# Minibinder design against Immunity protein 8

The target is Immunity protein 8 from Prosthecobacter dejongeii, and the sequence used here may be one domain of it.

Target sequence: MMRAELKRLHYPDMDIESFWPDDPECFHFLMQAMIGPEGTDTEESFDFEVSTPKWLLQHRASQCAVFGHHMILAFDYDLKAIEARVRSLCSRTTGETWEQIASKLSQFGRWEFEDYRP

The binder is a helical minibinder of 94 residues.

Starting binder: SEEEKNFYKVLMELFEMAIYSKVRDEVKDIIEKGERGGDPEEVAKRVVEVVRKELEKELKEASEEERKEYLRNFNDFVRGVEIVLEELRKELAQ

Here is the predicted structure of the unmutated complex.
């Protein structure tokens, strides 16, 4: 029985050292989670849109929105808590194969091979 | 109003994150009827209740770990709805 493990996080659109939202209850950013089998060095990417409810409401008029399964709902700008959320998801995700695990994770984050499943 | 239309779109988005696909058609119908003249707070309460009832069914068969995750997802959904309702009230009061 294999288990998912969070290997790394990247924030492609944000300089994490210098970014602080004007309103910690209103923000949005892309977070790329590198996840692979526990005990290995392999990893694949799963992209999450991190959004607050206030941000969603304020930005509806201008959106060609990316909605649904690939979003983490946040309530405060707390990157450690958001990382803990992804780490917890990984630790609870098991399967007999990596593809089974990745399929489960793809309900929550956009898996880089999502469209390659038969 | 435009503010109410945006609210209903966000309510549907928050529901999609809760991932209760078995009740998606029911929730969509409630929201669509609300857009035609419903009270946003009453519509939100109805959607939350539909999701709560589906959660209760899921919890009967859930492992301890699954139960914890399902409850967390539901609580986040409800909190998101409450925040968006509050923002709508502020917008309509202007």
């Amino acid at each position: 029985m294999m288990r998912a493990e969070l290997k790394r996080l990247h924030y492609p659109d944000m300089d994490i050292e210098s970014f602080w939202p004007d309103d910690p209850e209103c923000f949005h950013f892309l977070m790329q989670a590198m996840i692979g089998p526990e005990g290995t060095d392999t990893e694949e990417s799963f992209d999450f849109e991190v959004s607050t409810p206030k941000w969603l409401l304020q930005h509806r008029a201008s959106q060609c929105a990316v909605f649904g399964h690939h979003m983490i709902l946040a309530f405060d700008y707390d990157l450690k808590a958001i990382e803990a959320r992804v780490r917890s998801l990984c630790s609870r995700t098991t399967g007999e194969t990596w593809e089974q695990i990745a399929s489960k994770l793809s309900q929550f984050g956009r898996w880089e091979f999502e469209d390659y499943r038969p | 109003s435009e503010e109410e239309k945006n609210f209903y779109k966000v309510l549907m988005e928050l529901f999609e994150m809760a991932i209760y696909s078995k009740v998606r058609d029911e929730v969509k119908d409630i929201i669509e009827k609300g857009e035609r003249g419903g009270d946003p707070e009453e519509v939100a309460k109805r959607v939350v209740e539909v999701v709560r009832k589906e959660l209760e069914k899921e919890l009967k068969e859930a492992s301890e770990e699954e139960r914890k995750e399902y409850l967390r997802n539901f609580n986040d959904f409800v909190r998101g709805v409450e925040i968006v309702l509050e923002e709508l009230r502020k917008e309509l009061a202007q």

The target's site combines a helical stretch bearing Pro53, Lys54, Leu56, Leu57 and Arg60, a loop around Gly68, and a strand bearing Met71 and Leu73, with Phe75 and Arg85 nearby. The binder meets it mainly through helices 1 and 4. All structures and binding effects described here are computed predictions, not measurements. Each mutant is compared with the parent sequence, meaning the best design up to that point.

## The helical face around the target's Leu57

The first change is E87Q in binder helix 4, where Glu87 lies against the target's Lys54 and Leu57. Relative to the parent sequence, it weakens the predicted association. Gln87 keeps Leu57 but loses Lys54, which suggests that a negative charge helps hold that lysine.

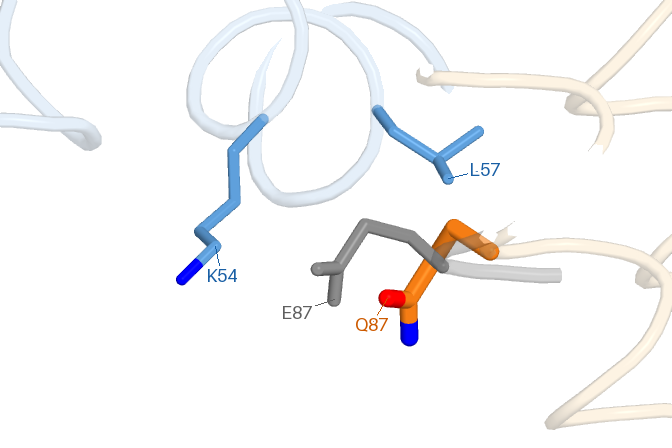
E87Q near the target's Lys54 and Leu57, with the old side chain gray, the new one orange and target residues blue. The close-ups each come from a single predicted structure, whose polar contacts are dashed; some don't hold up in repeat predictions, and the text doesn't count them.

V10H replaces a helix 1 valine nestled among the target's Leu56, Leu57 and Arg60. It strongly disfavors modelled binding, and the mutant cannot be placed reliably on the target. Histidine is probably too bulky and polar for this spot.

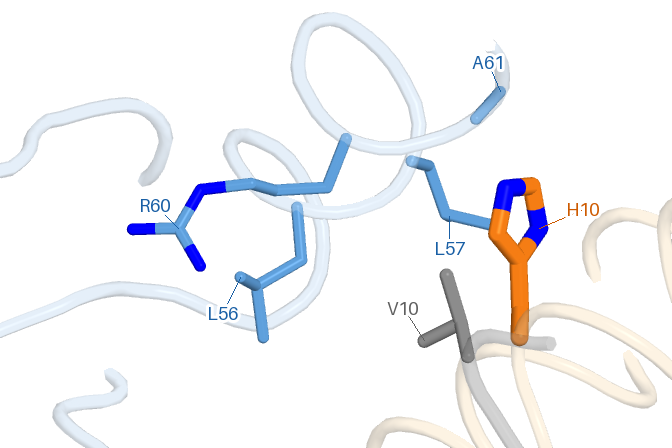
V10H beside the target's Leu56, Leu57, Arg60 and Ala61.

The next mutant combines V10A with D76E and V84G in helix 4. Besides the Val10 contacts, this involves Asp76, which meets the target's Phe75 and forms a salt bridge with Arg85, and Val84, which covers Pro53 and Leu57. Predicted affinity falls steeply, with no dependable bound arrangement. Trimming both valines plausibly hollows out the interface, although no single change can be blamed.

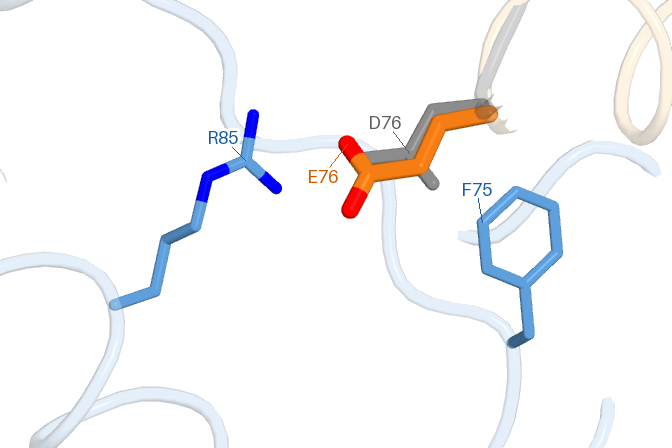
D76E, laid onto the earlier design's pose, with the target's Phe75 and Arg85.

## The edges at the target's Arg85 and Arg60

E16L, N73Q and D76P come together. Glu16 in helix 1 grazes the target's Gly68, Asn73 in helix 4 has no lasting contact, and Asp76 meets Phe75 and Arg85. The computed association is far weaker, and the binding mode becomes uncertain. Proline is a natural suspect, since it removes the acid and disrupts helical hydrogen bonding, but it is not tested alone.

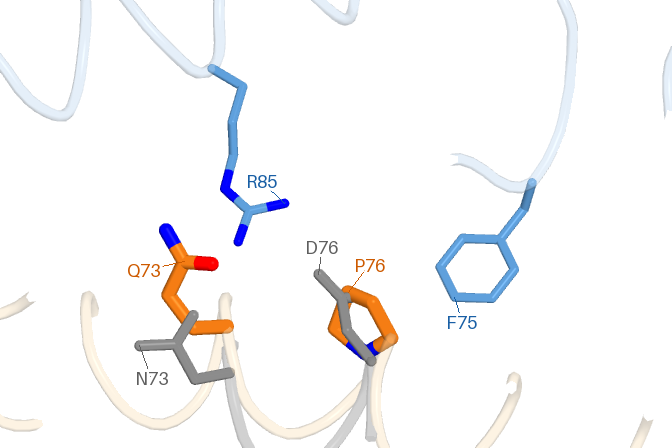
D76P and N73Q, laid onto the earlier design's pose, with the target's Phe75 and Arg85.

E13I replaces a helix 1 glutamate that forms a salt bridge with the target's Arg60. This change favors predicted binding and is carried into the parent sequence. Ile13 lightly brushes Leu56, Arg60, Val66, Gly68 and Met71, while the binder's Met17 gains contact with Ile72. These largely nonpolar surroundings may suit a hydrocarbon better than a carboxylate, which is costly to strip of water even when it has a charged partner.

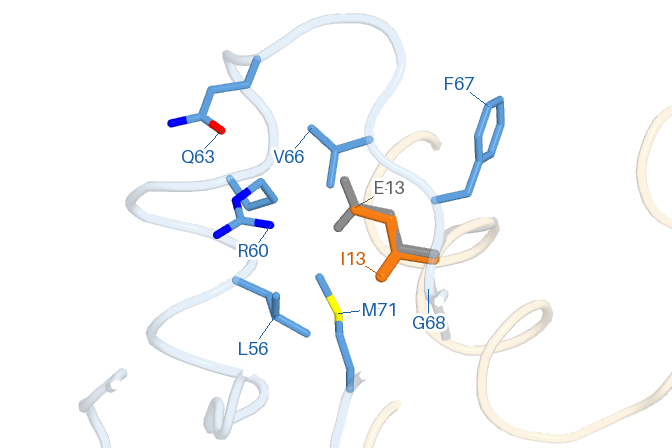
E13I among the target's Leu56, Arg60, Val66, Gly68 and Met71.

## The nonpolar surface from the target's Pro53 to Phe75

V10Y alters the valine that now rests on the target's Leu56 and Leu57. Predicted affinity declines sharply, and no trustworthy complex emerges. Together with the histidine result, this suggests there is too little room here for a ring.

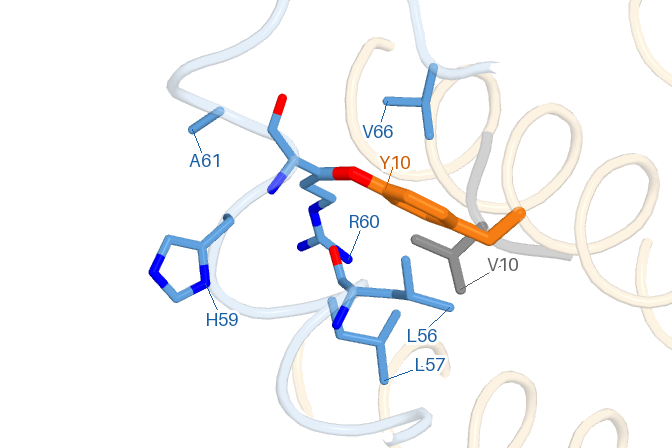
V10Y near the target's Leu56, Leu57, Arg60 and Val66.

I83L swaps isomers in helix 4, where Ile83 touches the target's Pro53 and Phe75. It greatly weakens the modelled association. Leu83 touches the same residues, so the contacts do not explain the loss. The fit may depend on isoleucine's branch lying close to the backbone.

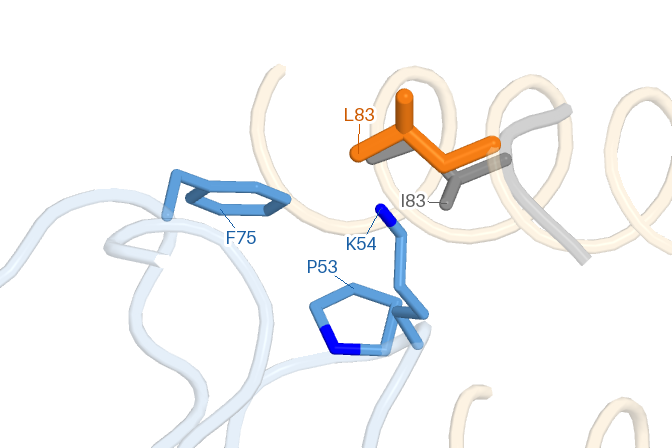
I83L with the target's Pro53, Lys54 and Phe75.

One turn away, R79K replaces an arginine lying against the target's Phe75. Its influence on predicted binding is about neutral, and it is not retained. Lys79 keeps the contact, so either long, positive side chain seems adequate beside the ring.

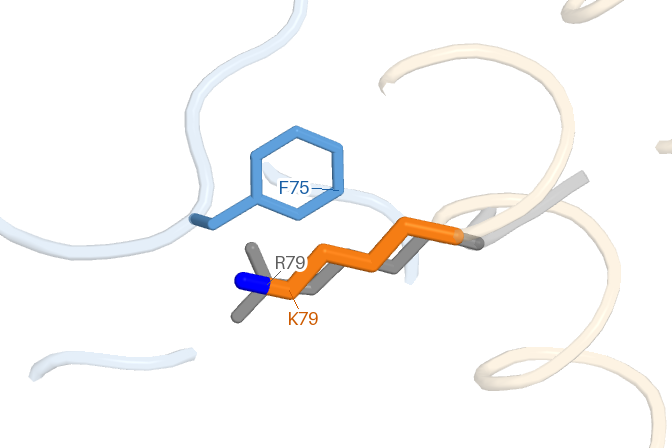
R79K against the target's Phe75.

D76E, G80D and E91Y all fall in helix 4. Asp76 rests on the target's Phe75, Gly80 only skims Pro53 and Phe75, and Glu91 just reaches Leu57. Computed affinity drops far below that of the parent sequence, leaving the binder's placement unresolved. Asp80 may force a charge into a tight nonpolar gap, though the other changes could also contribute.

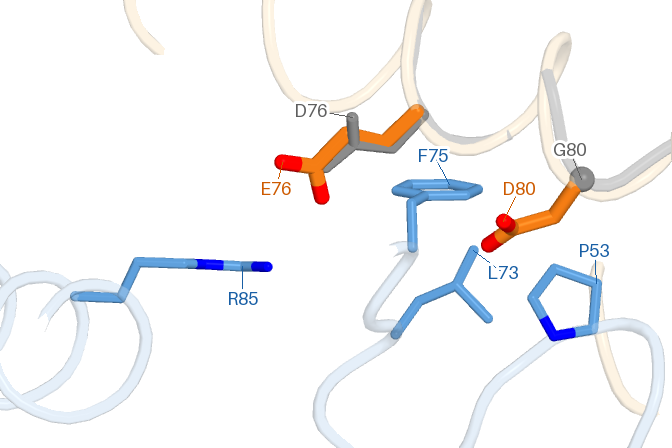
D76E and G80D, laid onto the earlier design's pose, with the target's Pro53, Leu73, Phe75 and Arg85.

## The rim of the site

E87Y revisits the glutamate beside the target's Lys54 and Leu57. The predicted association weakens. Tyr87 keeps both neighbors and hydrogen bonds to the target's Glu25, while the binder's Ile13 settles against Leu56 and its Asn73 hydrogen bonds to Arg85. Extra contacts thus do not guarantee a gain. As with glutamine, the missing negative charge is a likely cause.

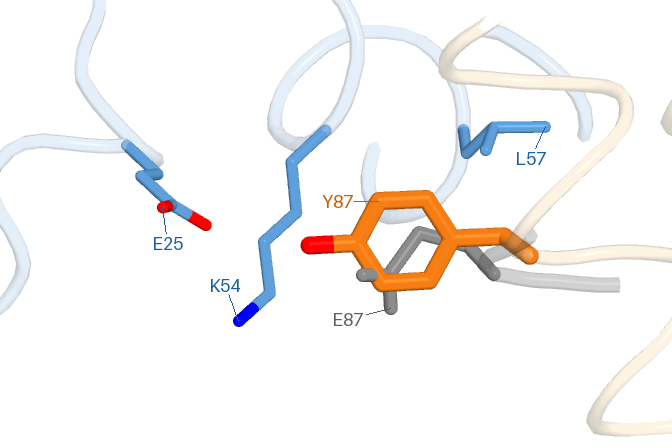
E87Y with the target's Glu25, Lys54 and Leu57.

The next mutant carries E2Q, I19F and E91M. Neither Glu2 in helix 1 nor Ile19 in the following loop holds a steady target contact in the parent sequence, and Glu91 only grazes Leu57. Together the changes favor modelled binding, and all three are carried forward.

Phe19 reaches the target's Gln107 and Phe108, Met91 lies against Leu57, and Gln2 stays clear. The binder's Glu16 gains a hydrogen bond to the Gly68 backbone, and its Glu87 leaves Leu57 and forms a salt bridge with Lys54. Broader nonpolar coverage at the rim is a plausible reason for the gain, but the credit cannot be divided.

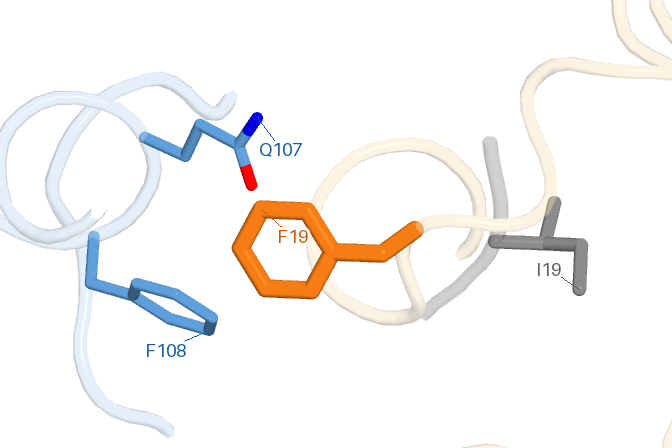
I19F with the target's Gln107 and Phe108.

E3N and K5Q in helix 1 accompany R67K in helix 4, all at positions without persistent target contact. Predicted affinity shows no real departure from the parent sequence, which stays in place. The new residues also make no steady contact, consistent with polar swaps away from the site.

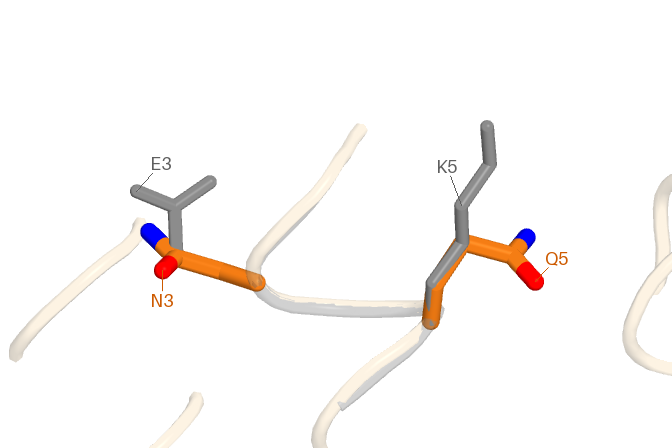
E3N and K5Q, with no target residue close enough to be drawn.

## Binder helix 1 along the target's loop and strand

M17L replaces a methionine that spans the target's Gly68, Met71, Ile72 and Leu73. The computed association is essentially unaltered, and Met17 stays. Leu17 keeps these contacts except Ile72, apparently supplying enough nonpolar surface. The binder's Glu87 also trades its Lys54 salt bridge for contact with Leu57 and a hydrogen bond to Gln58.

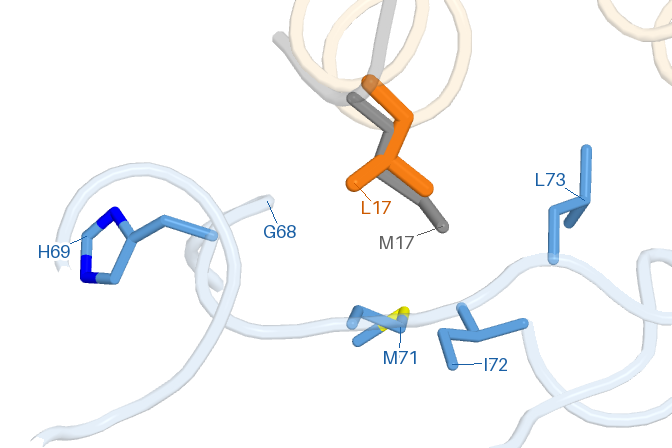
M17L along the target's Gly68, Met71, Ile72 and Leu73.

F7T, I13M and L88E are made together. Phe7 in helix 1 and Leu88 in helix 4 graze the target's Leu57, while Ile13 brushes Leu56, Arg60, Met71 and the loop from Val66 to Gly68. The set is about neutral for predicted binding and is not adopted.

Thr7 and Glu88 still graze Leu57, and Met13 lies more firmly against Arg60 and Val66. The binder's Glu16 loses its bond to Gly68, and its Met17 loses Ile72. Position 13 appears to accept another nonpolar side chain, although gains and losses may be cancelling.

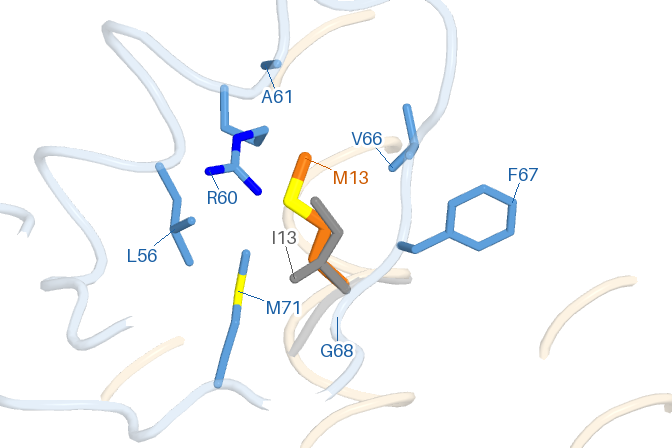
I13M among the target's Leu56, Arg60, Val66, Gly68 and Met71.

## The binder's surface around the interface

K22R changes a loop lysine with no stable target partner. Modelled affinity stays level, so the parent sequence stands. Arg22 preserves the charge and likewise finds no partner.

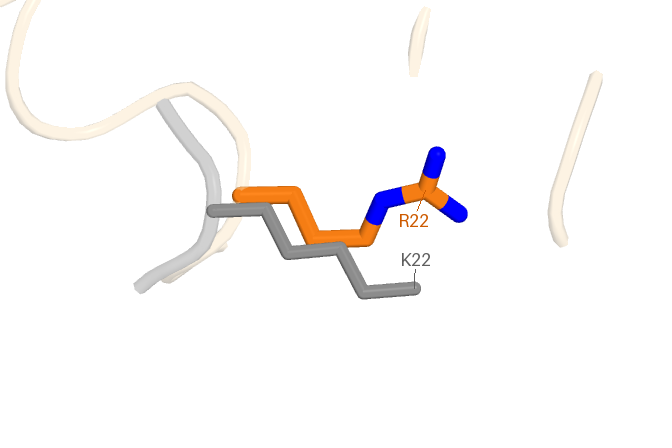
K22R, with no target residue near enough to show.

R89K changes a helix 4 arginine that also lacks steady contact. It leaves the predicted association much as it was and is not kept. Lys89 stays off the target, while the binder's Glu87 again exchanges its Lys54 salt bridge for Leu57 and Gln58. That particular salt bridge therefore seems replaceable.

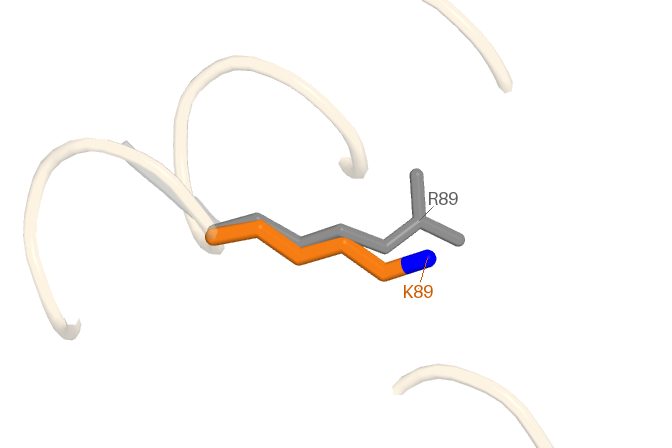
R89K, with no target residue within drawing range.

E61T lies in helix 3, where Glu61 does not engage the target. Its effect on computed binding is neutral, and it is set aside. Thr61 makes no lasting contact either, which probably explains the tolerance.

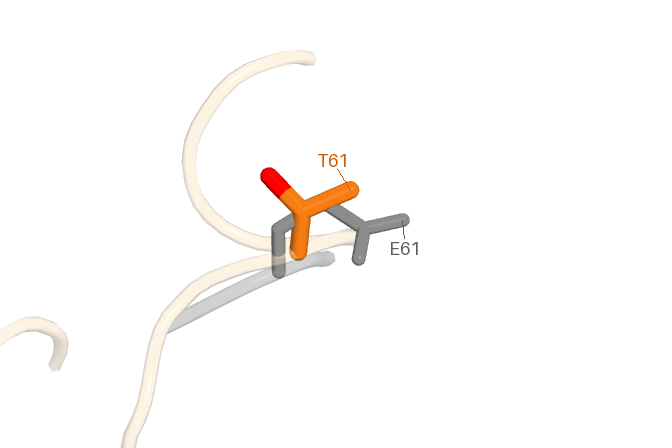
E61T, with no target residue nearby to draw.

## Along the length of binder helix 1

F7L, L14V and F19A shrink side chains in helix 1 and its loop. Phe7 skims the target's Leu57, Leu14 rests on Leu73, and Phe19 meets Gln107 and Phe108. Predicted affinity declines heavily, with no convincing bound structure. Since position 7 tolerates threonine in another mutant, lost packing at 14 or 19 is the likelier cause, though neither is isolated.

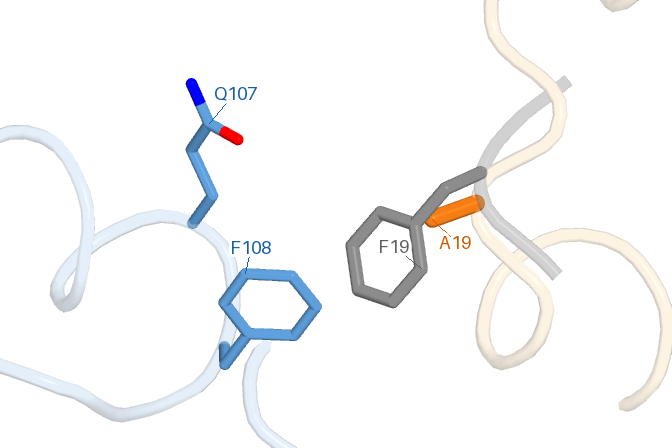
F19A with the target's Gln107 and Phe108.

N6V and K9M in helix 1 are combined with E87Q. Asn6 and Lys9 touch the target's Ala61, Lys9 also hydrogen bonds to its backbone, and Glu87 pairs with Lys54. The modelled association becomes much weaker. Val6 and Gln87 contact Leu57, Met9 only brushes Arg60, and the binder's Glu16 loses its bond to Gly68. Losing these polar anchors probably hurts. E87Q alone is unfavorable in the starting design, but its share here is unknown.

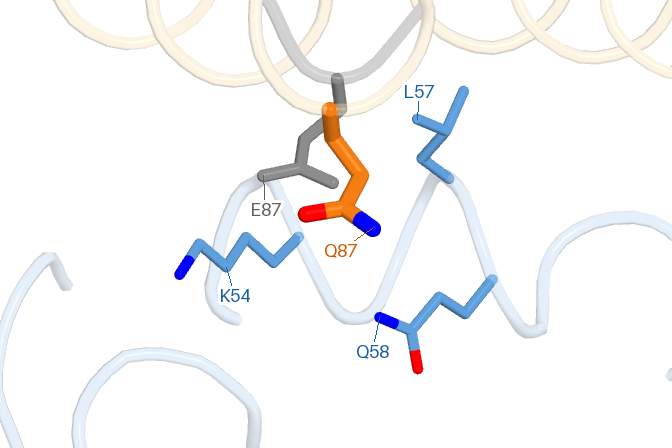
E87Q with the target's Lys54, Leu57 and Gln58.

## What this target wants from a binder

The best design carries E2Q, E13I, I19F and E91M. It is predicted to bind far better than the starting design, and its interface is modelled with confidence.

Final binder: SQEEKNFYKVLMILFEMAFYSKVRDEVKDIIEKGERGGDPEEVAKRVVEVVRKELEKELKEASEEERKEYLRNFNDFVRGVEIVLEELRKMLAQ

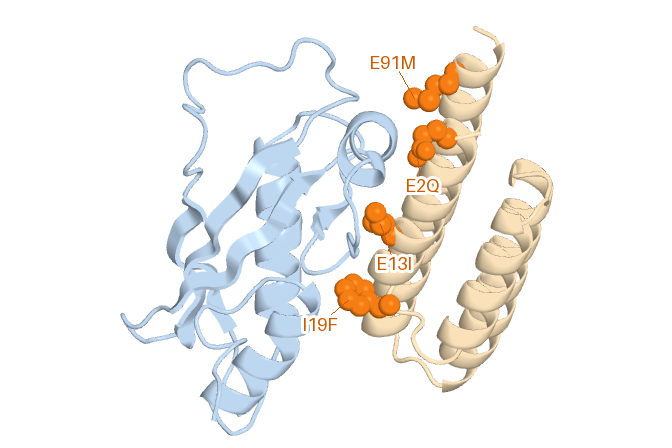
The whole final complex, with the target pale blue, the binder pale orange and side chains that differ from the start as orange spheres.

The predictions favor a closely fitted nonpolar center. The clearest preferences are a compact valine at binder position 10, against the target's Leu56 and Leu57, and isoleucine at 83, against Pro53 and Phe75. Position 13 does better with isoleucine than glutamate, and 17 accepts methionine or leucine. Leu14, Gly80 and Val84 are worth keeping, and Phe19 and Met91 appear to extend the nonpolar surface, though the evidence for these comes from combined changes.

At the edges, the predictions favor glutamate at binder position 87 near the target's Lys54, and allow arginine or lysine at 79 beside Phe75. The final model also has the binder's Lys9 and Glu16 hydrogen bonding to the target backbone, and its Glu69 and Asp76 forming salt bridges with Arg92 and Arg85, none of them tested singly. The binder's Arg72 sits near both of those arginines, a possible repulsion that remains unexplored.

The predictions argue against rings at position 10, leucine at 83, neutral replacements at 87, and shrinking several interface side chains at once. Every mutant that replaces Asp76 also fares badly, though always alongside other changes. Polar swaps away from the site make little predicted difference.